The target was a bacterial lipid/polyisoprenoid-binding YceI-like domain-containing protein.

Target sequence: MKFVAALIVTMGVSTAAMAQSVVMDVVLNPMGDFKGKTSDVKGQAVVNGDEVSAENIVVNLKSLKTGVELRDKHTQKHLETEKFPEAVLLSAKGKGGKGTGKIKIRGVEKDISGVYKVEGKTLKAKFKLKLSDFGIEDINYMGVGVEDEVTLAVTVPVK

Starting nanobody, numbered sequentially along its chain: QVQLVESGGGLVQAGGSLRLSCAASGFTFSDYAMAWFRRAPGKEREFVAAIQSEDGRTFYTDSVKGRFTISRDHAKNTVSLQMNSLRPEDTAVYYCAAFLPTLFIRPGDELDYWGQGTRVTVSA

All structures and changes in binding were computed, and none was checked by experiment.

The first round introduced L100Q+R106V into the nanobody's CDR3 and gave a predicted loss of binding. In the starting design, which served as the template, L100 lay against target V68, L70 and R71, and R106 against target I139. The variant could not be placed reliably on the target. A polar glutamine may suit the largely aliphatic patch poorly, but either substitution could have been responsible.

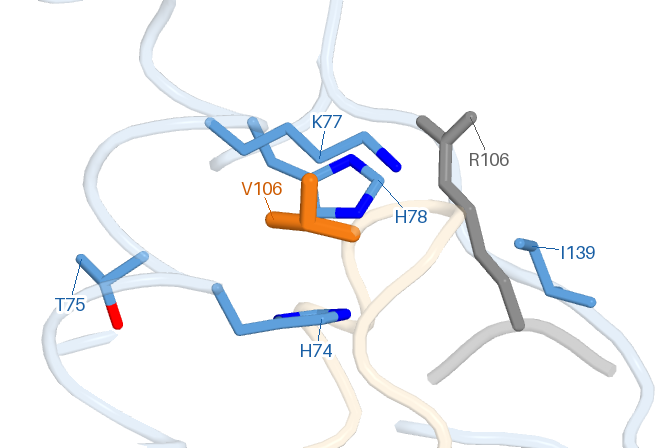
R106V, overlaid on the earlier design's pose near target H74, K77, H78 and I139, with the old side chain gray, the new one orange and target residues blue. The close-ups each come from a single predicted structure, whose polar contacts are dashed; the text goes by what most predictions agree on, which may be fewer bonds.

E54A+L103V was also predicted to diminish binding. E54, in CDR2, had no stable partner, whereas L103, in CDR3, reached target M24, V26, F34 and T75. Shortening the leucine could have withdrawn it from this mostly hydrophobic surface, although the round neither separated the substitutions nor yielded a dependable complex.

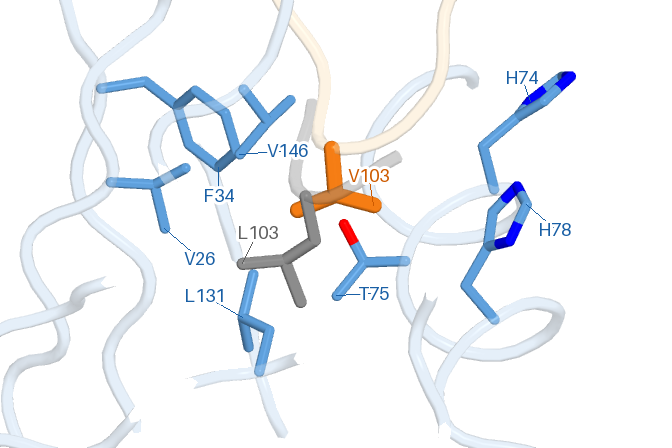
L103V among target V26, F34, T75, H78 and L131.

Next came F59L+P101Y, with a predicted loss. F59, in CDR2, had rested on target P30, while P101, in CDR3, touched target F34 and made a backbone hydrogen bond to target R71. The variant's binding geometry was uncertain, so removing one aromatic ring and crowding in another both remained possible causes.

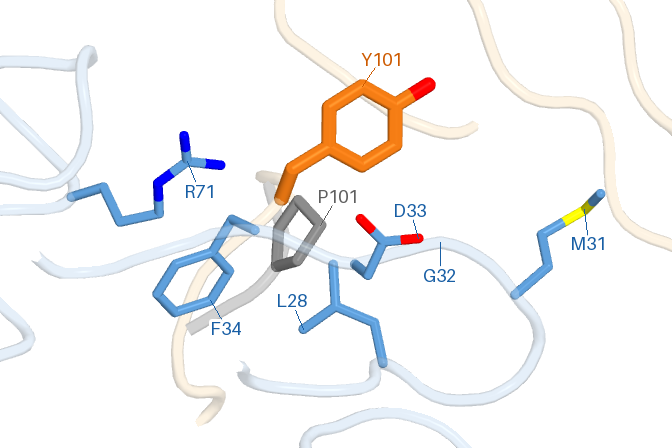
P101Y beside target L28, M31, G32, F34 and R71.

The single substitution L100Y was predicted to diminish binding. No trustworthy arrangement emerged to show what became of the leucine's contacts with target V68, L70 and R71. A compact aliphatic side chain probably fitted this site at the start of a target helix better than a long, polar-tipped ring.

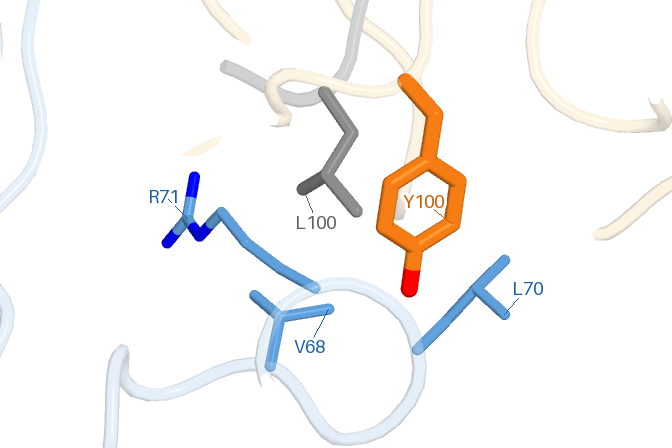
L100Y with target V68, L70 and R71.

In the fifth round, L100N+D112S brought a predicted loss, leaving the starting design as the template. Besides replacing the same leucine, it removed a CDR3 aspartate that touched target Y141 and hydrogen-bonded to it. The new contacts could not be established. Glutamine, tyrosine and asparagine at binder position 100 had all appeared in poorer variants, suggesting a preference for leucine, though only tyrosine was tested alone.

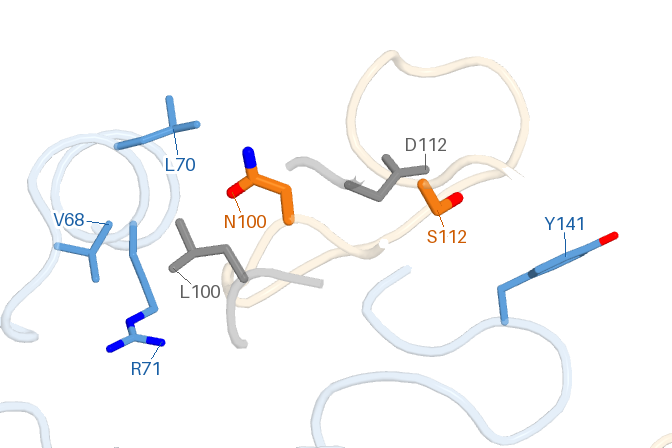
L100N+D112S with target V68, L70, R71 and Y141.

P101L produced a large predicted gain. Where the proline had touched target F34, the leucine lay against target L28, M31 and G32, and the backbone hydrogen bond to R71 survived. Nearby contacts shifted: binder F59 met target M31 and G32, while binder A33 and Q52 left M31. The longer nonpolar side chain plausibly covered this surface better, and removing proline's backbone constraint may also have helped the loop settle. This variant became the template.

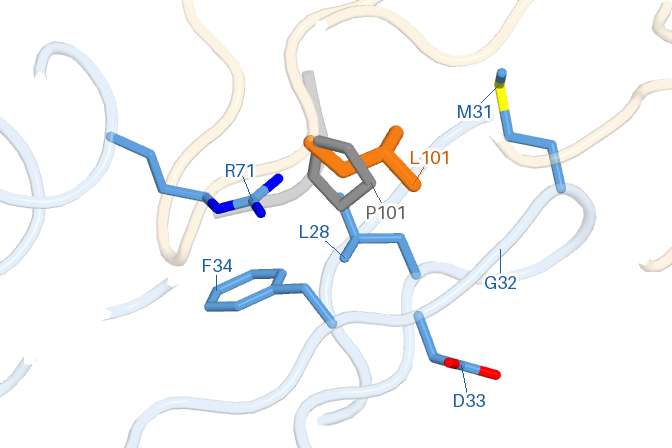
P101L near target L28, M31, G32, F34 and R71.

On that background, D31L+E110Y was predicted to diminish binding. In CDR1, leucine simply kept the aspartate's contact with target V68. In CDR3, E110 had only grazed target L70, and tyrosine found no lasting partner. The contacts did not explain the result, although trading charged groups for hydrophobic surface without burying it is generally unfavorable.

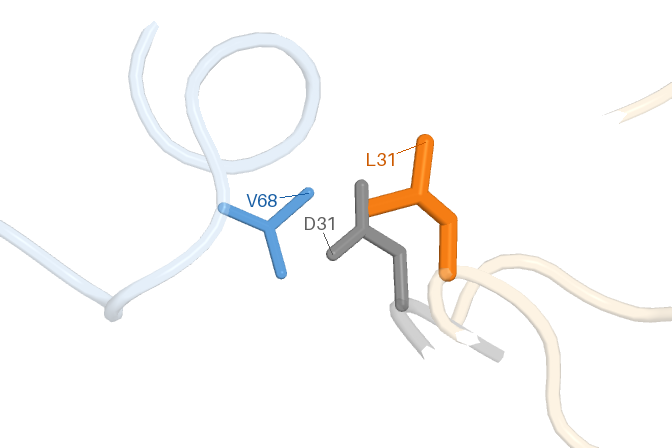
D31L next to target V68.

The eighth round, F59D+D112W, gave a large predicted loss. The template's F59 had covered target M31 and G32, and its D112 had hydrogen-bonded to target Y141. The variant had no well-defined position on the target. A carboxylate near target D33 could have been repelled, and a bulky indole could have crowded Y141, but neither effect was isolated.

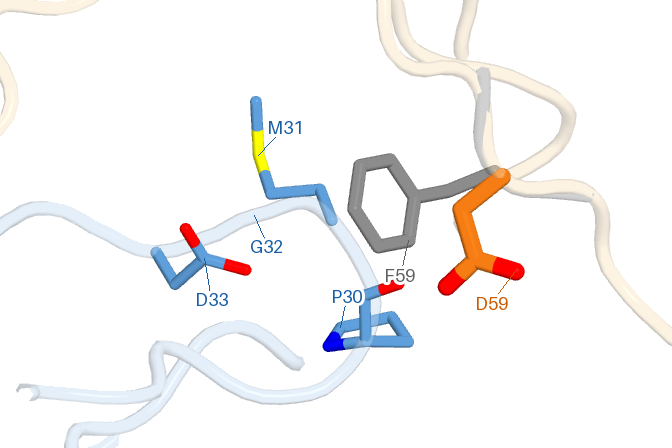
F59D, overlaid on the earlier design's pose, with target P30, M31, G32 and D33.

A50V, in CDR2, led to a predicted loss. Alanine and valine both touched target M31, so the added bulk brought no new partner, and binder L103 lost its contact with target F34. The branched side chain may have been too large for the space beside the methionine, nudging the rest of the interface.

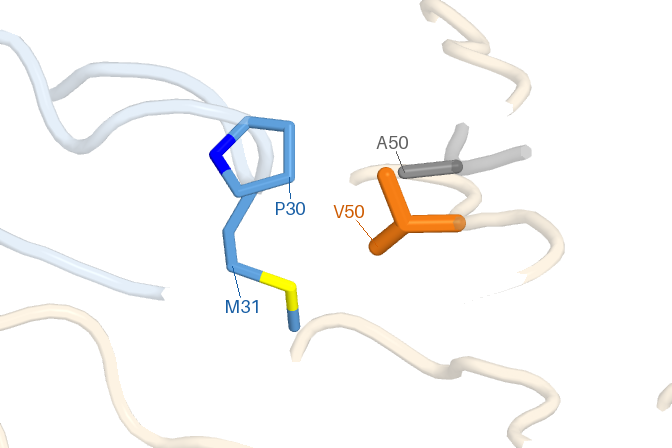
A50V beside target P30 and M31.

L103V, now made alone, was predicted to diminish binding. In the template, the leucine reached target V26, F34, T75, L79 and L131, spanning strand and helix, whereas valine retained only T75. Both side chains are hydrophobic, so the likely difference was reach, as suspected in the second round.

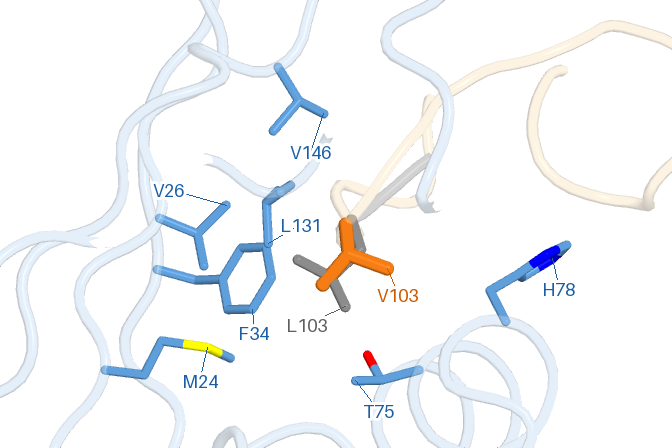
L103V surrounded by target M24, V26, F34, T75 and L131.

The neighboring CDR3 substitution F104I was predicted to boost binding. Phenylalanine had lain against target H78 and E137; isoleucine kept H78 and exchanged E137 for the nonpolar I136. Binder L103 also gained target H78, and binder E110 formed a hydrogen bond to target H74, although the backbone bond from binder L101 to target R71 disappeared. The smaller aliphatic group may have let the loop sit more snugly along the helix. F104I joined P101L in the template.

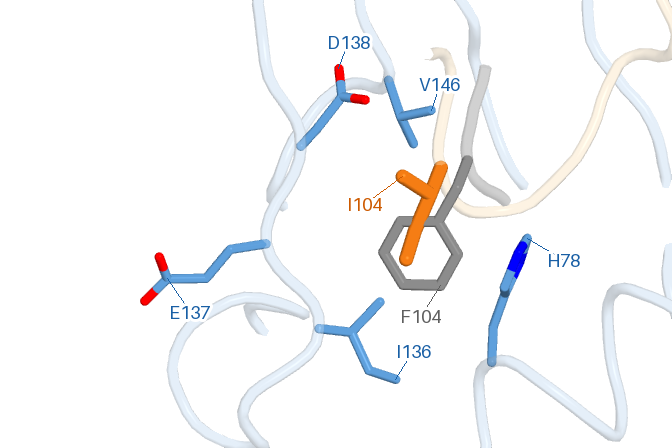
F104I with target H78, I136, E137 and D138.

At the same position, I104S gave a predicted loss. Serine still touched target H78 and added a hydrogen bond to the backbone of E137, but it gave up I136. Binder I105 also lost target V144, and binder E110 lost target L70 and H74. The new hydrogen bond, which would have to compete with water, apparently did not repay the lost contacts.

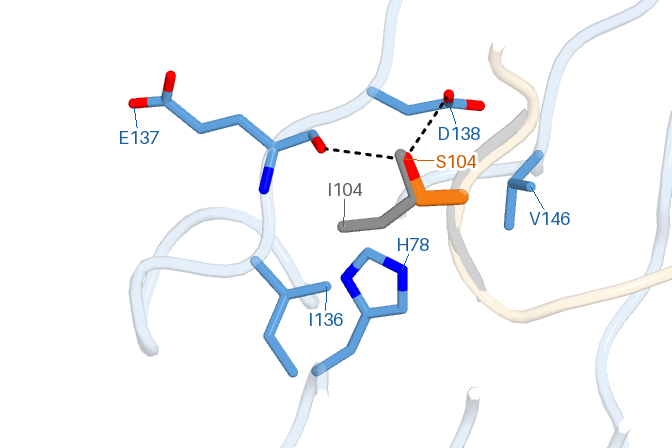
I104S with target H78, I136, E137 and D138.

I105L, in CDR3, left predicted binding essentially unchanged. Leucine preserved the isoleucine's contacts with target L28, Y141 and V144 and added G145 and V146. Binder L101 recovered its backbone bond to target R71, but the binder's framework residue F37 lost target M142 and V144. These shifts seemed to cancel, showing that more contact at one residue need not improve the whole. The template kept I105.

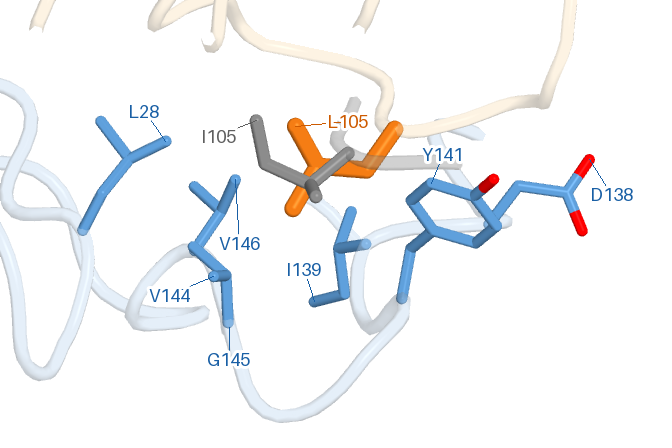
I105L near target L28, Y141, V144, G145 and V146.

F59S+D112T brought a predicted gain. Serine replaced the ring's contacts on target M31 and G32 with a hydrogen bond to the backbone of target P30. Threonine stayed against target Y141 without the aspartate's hydrogen bond. Elsewhere, binder A35 gained target M31, binder F99 moved from target Y141 to V144, and binder I104 from target I136 to D138. A small hydroxyl group may have suited the target's loop backbone, but the benefit could not be assigned to either substitution. Both entered the template.

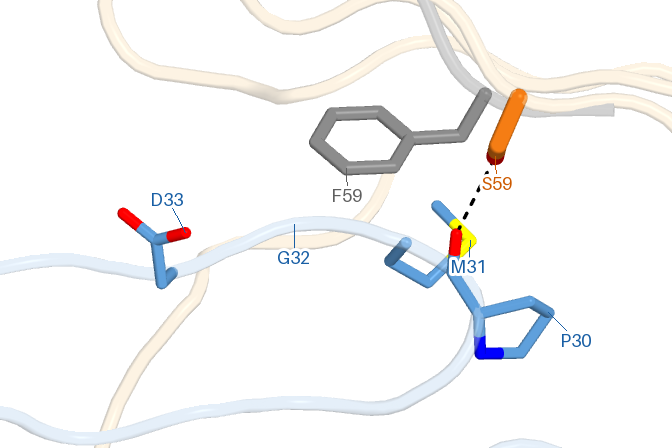
F59S beside target P30, M31, G32 and D33.

I105Y+E110K was predicted to diminish binding, and the template was retained. I105 had nestled among target L28, Y141, V144, G145 and V146, with a hydrogen bond between its backbone and that of target D138; tyrosine kept only L28. E110 had by now formed a salt bridge with target K73 alongside its hydrogen bond to H74, and lysine held neither. An oversized ring and a positive charge near K73 were both plausible causes.

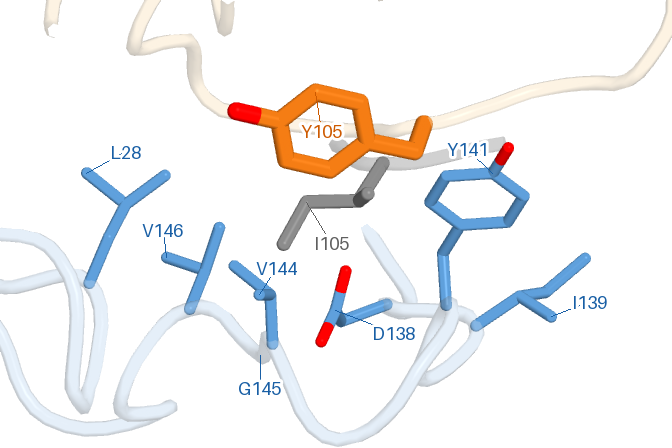
I105Y among target L28, D138, Y141, V144 and V146.

The best design overall came from the fourteenth round and carried F59S+P101L+F104I+D112T, for a large predicted gain over the start.

Final sequence: QVQLVESGGGLVQAGGSLRLSCAASGFTFSDYAMAWFRRAPGKEREFVAAIQSEDGRTSYTDSVKGRFTISRDHAKNTVSLQMNSLRPEDTAVYYCAAFLLTLIIRPGDELTYWGQGTRVTVSA

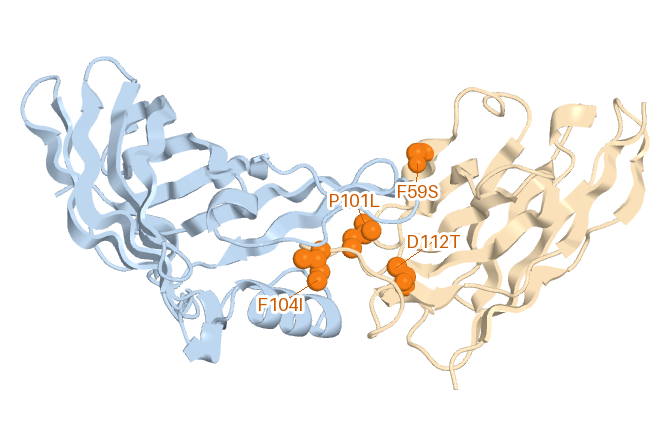
The whole final complex, with the target pale blue, the binder pale orange and side chains that differ from the start as orange spheres.

Taken together, the predictions favored a binder whose CDR3 presented aliphatic side chains of the right length. These were leucine at 100 against target L70 and R71, leucine at 101 against target L28 and G32, and leucine at 103 reaching target V26, L79 and L131. Isoleucine at 104, beside target H78, was preferred to phenylalanine or serine, and either isoleucine or leucine served at 105 against target Y141 and V144.

Around this core, the predictions favored a small alanine at binder position 50 next to target M31 and, as a pair, serine at 59 and threonine at 112. Complementary charges completed the modelled interface, with binder E54, R57, D109 and E110 meeting target R71, D33, K77 and K73 respectively, though none was tested alone. The clearest changes to avoid were an aromatic tyrosine at 100, a shorter side chain at 103, a small polar one at 104 and extra bulk at 50. Paired substitutions argued less directly against polar amides at 100, large rings at 101, 105 or 112, a negative charge at 59 and loss of the negative charge at 110.